Researcher: The target is a bacterial HTH cro/C1-type domain-containing protein: MKNLRLKAARARCDLSQQALADRVGVTRQTISAIEKGDYNPTINLCLAICHALNVTLNDLFWDEQEN

The starting design is an antibody Fv: VH: QVQLVQSGAEVKKPGSSVKVSCKASGGTLSGYSVHWVRQAPGQGLEWMGIIAVTYGDTYYNQRFKGRVTITADESTSTAYMELSSLRSEDTAVYYCARDGGGYSKSTILEVWGQGTLVTVSS VL: DIVMTQTPLSLSVTPGQPASISCRSSQSLVDDDGKTPLHWYLQKPGQSPQLLIYEASNRASGVPDRFSGSGSGTDFTLKISRVEAEDVGVYYCMQDQGLQTTFGQGTKLEIK

Co-folded model of the target and the binder:
Amino acid sequence: MKNLRLKAARARCDLSQQALADRVGVTRQTISAIEKGDYNPTINLCLAICHALNVTLNDLFWDEQEN
Amino acid sequence: QVQLVQSGAEVKKPGSSVKVSCKASGGTLSGYSVHWVRQAPGQGLEWMGIIAVTYGDTYYNQRFKGRVTITADESTSTAYMELSSLRSEDTAVYYCARDGGGYSKSTILEVWGQGTLVTVSS
Amino acid sequence: DIVMTQTPLSLSVTPGQPASISCRSSQSLVDDDGKTPLHWYLQKPGQSPQLLIYEASNRASGVPDRFSGSGSGTDFTLKISRVEAEDVGVYYCMQDQGLQTTFGQGTKLEIK
């Protein structure tokens, strides 16, 4: 499932996938895969992305509560 | 100037495993990703997988069906690739390669190791 | 997987003459920021591969300006304006659009 919250947060910071990847220390491919839902990052990578975008884990990676 | 120095050549029997090391000298692997690429004799380059060194995140070429494990030790600036259930067709030179820098554009696979010959024979 | 197809697979060139190598991808190559995730490498005899061109057209550091890359979408070209003896080796295109990175088959360049 695509991570539209991550894409939106990155766009709000005016960062390309490559620019975010550079700040975090991963490849553009990795950011792209996370946004597309093709890769589930480790918790430490999630935290690094959140810090780079000045948001929380809940903003990007918390699944919505259901039943 | 960063250099990637790989472990020496190995001769293995079918069914065994091999672990090749790749150590950064004159630089670091921290904050970078390391790829592994192999080349069978007289053949082209085949990408095997990648690790984000700082986080341990990995992604593999599906062709290997889980036979590849890539790890890294940030404290020693060393990445490793382990290939299990070796077959004769796994005979190849195995390269590690690092991306160019955290602020450079897409200079993927810019710094290469010298290669490690792995021979699989009975 | 994105298949990368190079032509020709072998090329024999008189020194001082131009050379041209084609690379075709099975899918259009463009990343989220509009750049082309297509790169060229040279592997000289007995050596590790070295980066020549990144993002279709940008020369890597230290690469002579006789090397140029062009193309977009699915069709890409590496050109050598004047082949020198040191240009001998195998040229590979490579794409990194998604997580599955793939190389072309290689084009061997020899001197006549």

How does it sit?

Modeller: Every structure and binding effect here is inferred by computation, not observed. H: and L: mark the antibody's heavy and light chains, each numbered sequentially; target residues have no prefix.

In CDR-H2, H:Y55 lies against V24, V26, N44, L45 and A48, while H:D57 hydrogen-bonds to Y39 and T42. CDR-H3 reaches Q18 through H:S106. In CDR-L1, L:D31 pairs with R28, L:D32 pairs with R10, and L:D33 touches S16. CDR-L3 meets R28, Q29 and A33.

Researcher: Does H:Y55->M help or hurt?

Modeller: It is predicted to hurt badly. Tyrosine covers a largely hydrophobic patch and hydrogen-bonds to the V24 backbone. The mutant cannot be placed reliably, perhaps because methionine lacks both ring and hydroxyl.

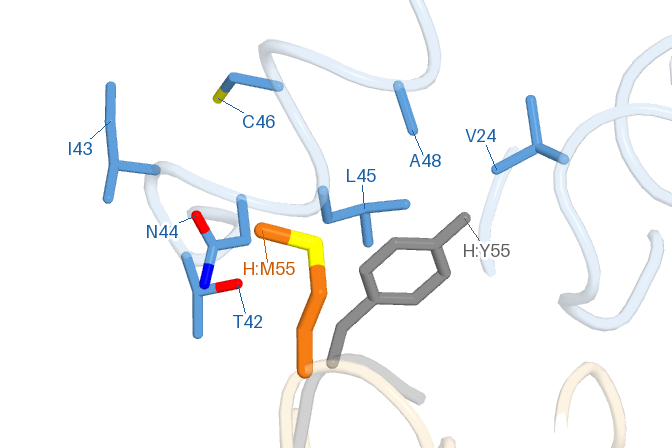
H:Y55->M overlaid on the parent's pose near V24 and L45, with the old side chain gray, the new orange and target residues blue. Dashes in these pictures mark polar contacts in a single prediction; the text goes by what most predictions agree on, which may be fewer bonds.

Researcher: Can the H:S33->Y mutant out-bind the parent?

Modeller: No, it falls far short in the prediction. Serine in CDR-H1 only grazes V26 and T27; tyrosine packs against both and hydrogen-bonds to T30 and the T27 backbone. However, L:D96 loses its bonds to R28, which may outweigh the local gain.

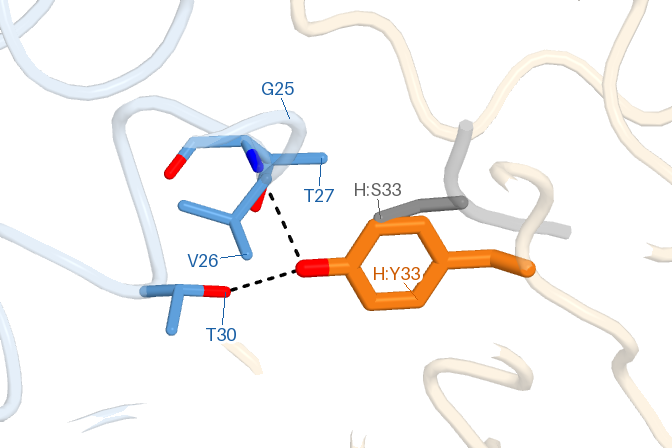
H:S33->Y beside V26, T27 and T30.

Researcher: Does H:T58->L sacrifice binding strength?

Modeller: Yes, predicted strength drops sharply. This CDR-H2 threonine only brushes Y39, and the mutant has no dependable pose, so contacts leave the loss unexplained.

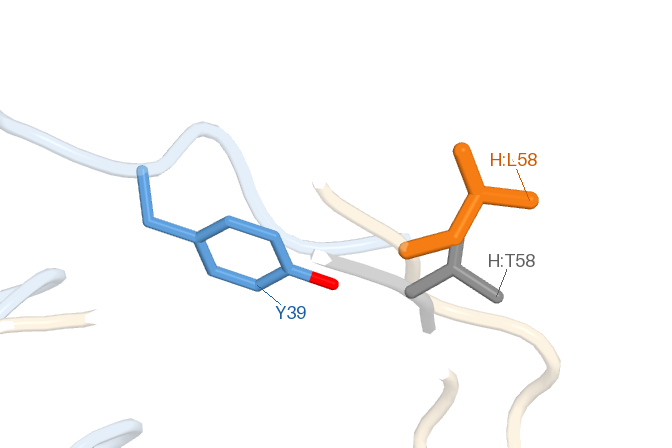
H:T58->L beside Y39.

Researcher: Relative to the parent, is the L:Q97->L mutant tighter or looser?

Modeller: Tighter, as modelled, and it becomes the parent. Either residue bonds to R28 through its backbone. The benefit may be indirect: L:D32 gains a salt bridge with K7, and L:D33 now rests on Q17 and hydrogen-bonds to its backbone.

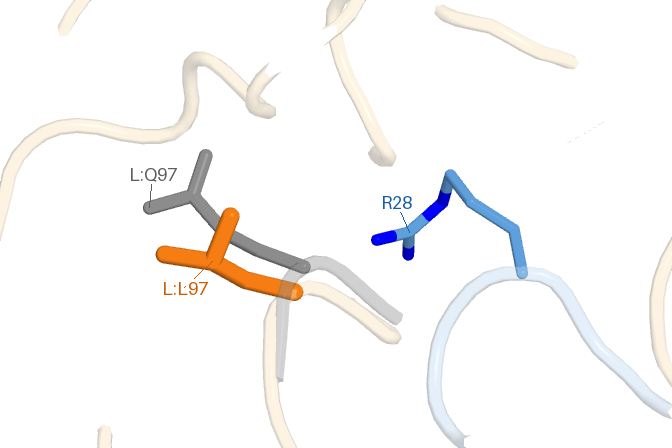
L:Q97->L beside R28.

Researcher: What is your best estimate: does L:D33->Y strengthen, weaken or preserve binding?

Modeller: It weakens it greatly, by this estimate. Aspartate hydrogen-bonds to the backbone of Q17 and Q18, whereas tyrosine bonds to D14. The pose shifts, and H:Y55 loses its V24 bond and its contacts with N44 and A48. A small carboxylate probably suits the exposed backbone amides where this helix begins.

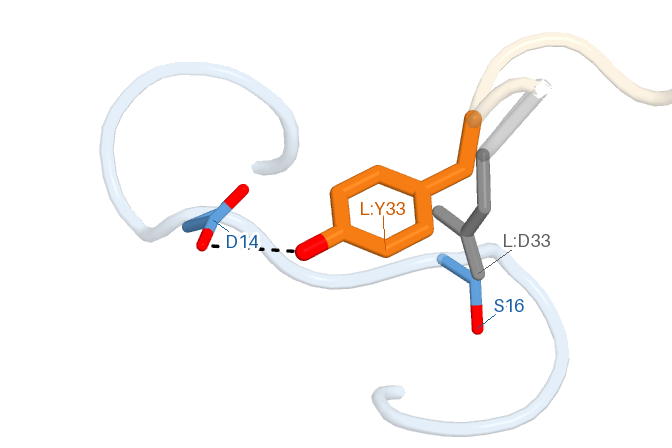
L:D33->Y near D14 and S16, with the parent overlaid on the new pose.

Researcher: Is L:D32->E likely to strengthen binding?

Modeller: No, it is expected to weaken it severely. Aspartate pairs with both K7 and R10; glutamate keeps only R10, though it adds a bond to the Q17 backbone. Neighbouring L:D33 loses its Q18 bond, suggesting that the extra length disturbs the loop's fit.

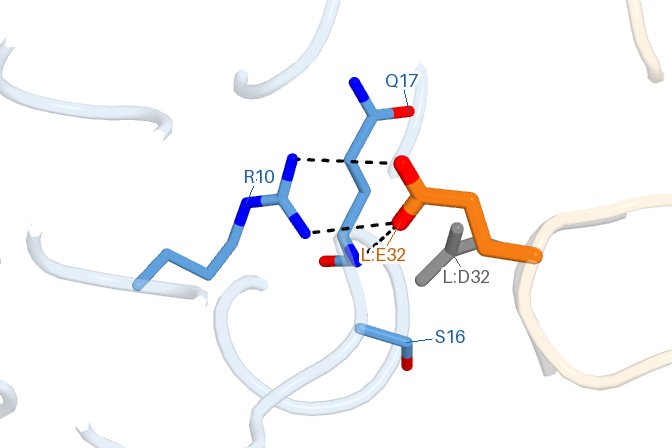
L:D32->E near R10 and Q17, with the parent overlaid on the new pose.

Researcher: Does L:L99->R help or hurt?

Modeller: It hurts predicted binding considerably. Leucine sits against A33 and Y39, while arginine reaches to D38 and bonds to its backbone. L:D33 gains a salt bridge with R10, but the new polar contacts apparently cannot replace the hydrophobic packing.

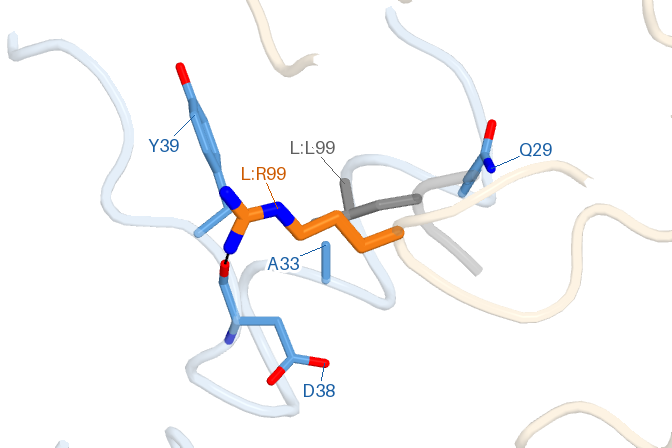
L:L99->R among A33, D38 and Y39.

Researcher: Can the H:D57->Y mutant out-bind the parent?

Modeller: No, it is computed to fall far short, with no trustworthy pose. Aspartate hydrogen-bonds to Y39 and to both the side chain and backbone of T42. A bulky ring probably cannot reproduce that compact network.

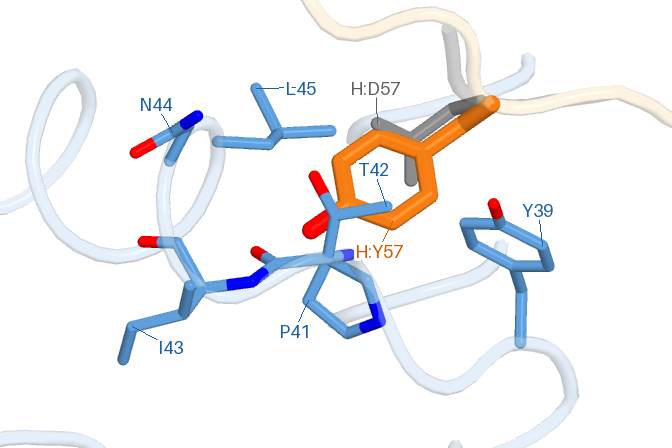
H:D57->Y overlaid on the parent's pose near Y39, T42 and L45.

Researcher: Does L:D33->L sacrifice binding strength?

Modeller: Yes, much of the predicted strength goes, and the mutant's placement is uncertain. Leucine's side chain cannot accept hydrogen bonds from the Q17 and Q18 backbone, so this edit and the tyrosine may suffer for the same reason.

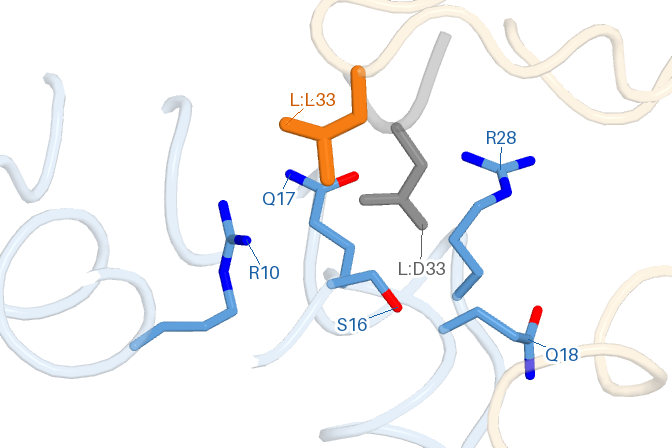
L:D33->L overlaid on the parent's pose near S16, Q17 and Q18.

Researcher: Is the H:G101->A mutant a tighter or looser binder than the parent?

Modeller: Neither; modelled affinity is about the same, and the parent stays. This CDR-H3 glycine hardly reaches D22 and alanine makes no lasting contact, so little seems to be at stake.

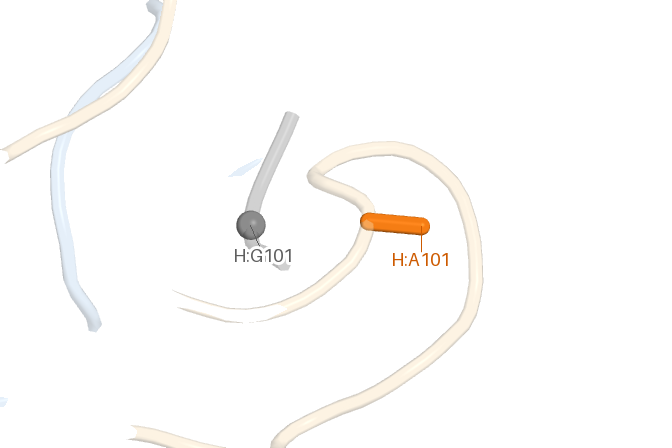
H:G101->A, with the parent overlaid on the new pose.

Researcher: Would you estimate that L:G98->T strengthens, weakens or preserves binding?

Modeller: Strengthens, by this estimate, so the edit is kept. Glycine's backbone bond to Q29 gives way to a glancing contact, L:T101 loses its Q29 bond, and L:D96 loses its R28 salt bridge. L:L99 gains packing against T30, but the contacts do not readily explain the improvement.

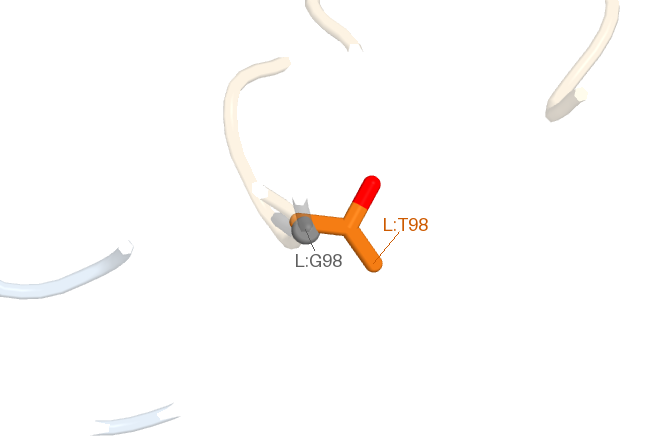
Close-up of L:G98->T.

Researcher: Is H:Y55->Q likely to strengthen binding?

Modeller: No, it is predicted to weaken it. Glutamine keeps the V24 backbone bond but packs only against L45, and L:D32 loses both salt bridges. The hydrogen bond alone seems insufficient without the ring's broad coverage.

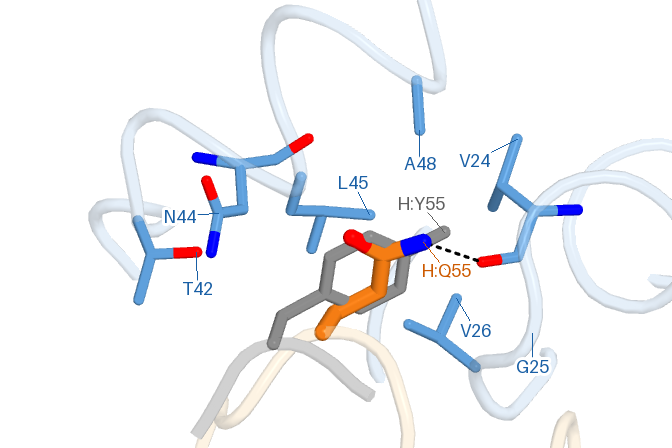
H:Y55->Q among V24, V26, L45 and A48.

Researcher: Does H:K105->R + H:I108->P + H:E110->G help or hurt?

Modeller: It helps, by the prediction, and all three CDR-H3 edits carry forward. Arginine skims D22 and G25 where lysine skimmed Q18, proline drops a faint Q29 contact, and position H:110 has no stable contact either way. L:D96 regains its R28 salt bridge. A change in loop shape could be responsible, but no single edit can be credited.

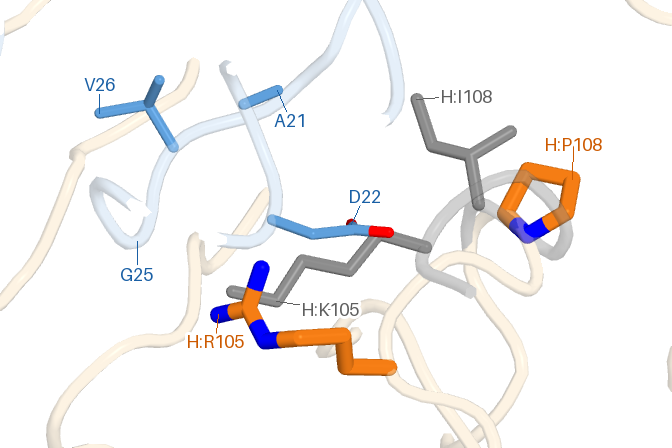
H:K105->R + H:I108->P with D22 and G25, the parent overlaid on the new pose.

Researcher: Can H:R105->K + L:D31->E + L:D96->Q out-bind the parent?

Modeller: No, its computed binding falls short. Both aspartates form salt bridges with R28 in the parent. L:E31 only grazes it, L:Q96 engages just Q29, and H:K105 has no persistent contact. Losing the charge pairing is a plausible cause, though the edits are not separated.

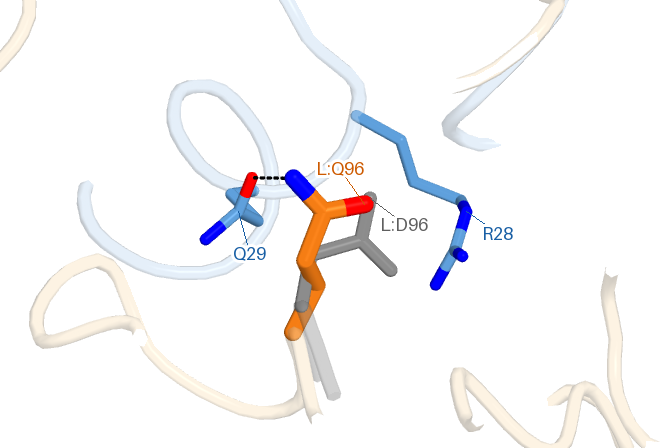
L:D96->Q beside R28 and Q29.

Researcher: Does H:T54->S + L:D33->L + L:P37->A sacrifice binding strength?

Modeller: Yes, the predicted loss is large. Position H:54 still makes no steady contact, and L:37 still just brushes R28. L:L33 keeps S16 but loses the Q17 and Q18 backbone bonds, while the salt bridges from L:D32 to K7 and L:D96 to R28 disappear. Leucine is the main suspect, given its earlier effect alone.

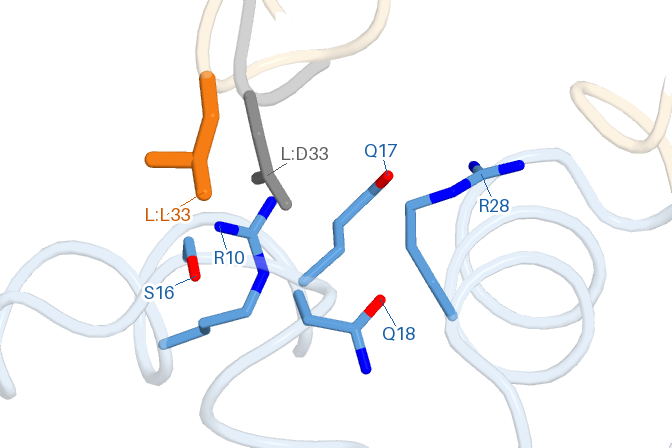
L:D33->L near S16, Q17 and Q18.

Researcher: Is H:Y55->W + H:D57->I + L:D33->N tighter or looser than the parent?

Modeller: Far looser, as modelled, with no reliable pose. The edits replace the side chains bonding to V24, to Y39 and T42, and to Q17 and Q18 all at once, so the blame cannot be apportioned.

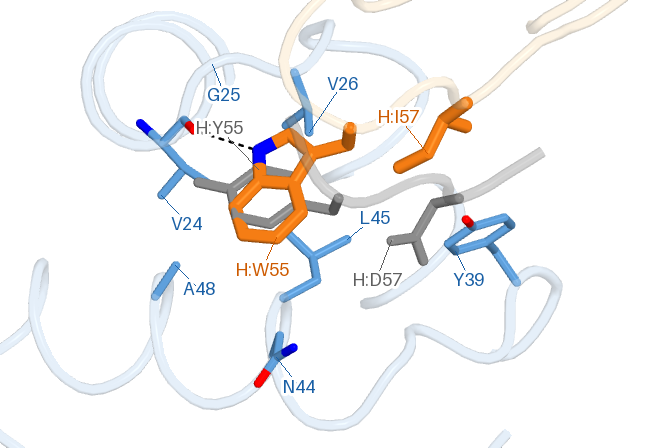
H:Y55->W + H:D57->I near V24, Y39 and L45.

Researcher: Which design is best overall?

Modeller: The one carrying L:Q97->L + L:G98->T + H:K105->R + H:I108->P + H:E110->G. It is predicted to bind far better than the start, with a confidently modelled interface: VH: QVQLVQSGAEVKKPGSSVKVSCKASGGTLSGYSVHWVRQAPGQGLEWMGIIAVTYGDTYYNQRFKGRVTITADESTSTAYMELSSLRSEDTAVYYCARDGGGYSRSTPLGVWGQGTLVTVSS VL: DIVMTQTPLSLSVTPGQPASISCRSSQSLVDDDGKTPLHWYLQKPGQSPQLLIYEASNRASGVPDRFSGSGSGTDFTLKISRVEAEDVGVYYCMQDLTLQTTFGQGTKLEIK

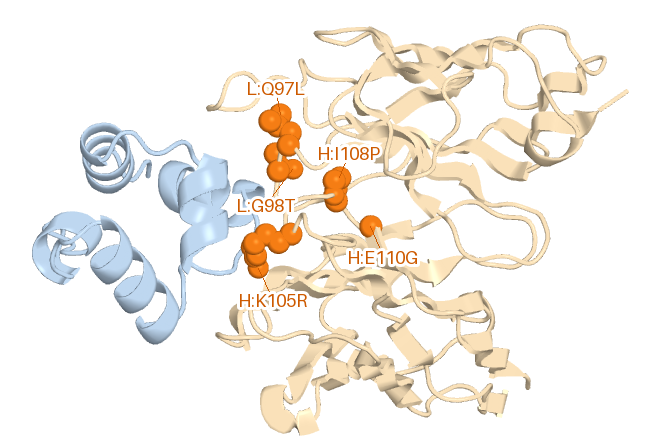
The final complex, with the target pale blue, the binder pale orange and side chains changed from the start as orange spheres.

Researcher: What does this target want from a binder?

Modeller: The predictions favor tyrosine at H:55, covering the patch around V24 and L45, and a compact aspartate at H:57, bonding to Y39 and T42. On the light chain they favor aspartates: L:D32 for K7 and R10, L:D33 for the Q17 and Q18 backbone and, less certainly, L:D31 and L:D96 for R28. Hydrophobic L:L99 suits A33 and Y39.

They disfavor lengthening or neutralizing those aspartates, putting arginine at L:99, or adding bulk at H:33 or H:58. The predicted gains come beside the main contacts, from leucine at L:97, threonine at L:98 and the combined CDR-H3 edits, with the anchoring side chains left in place.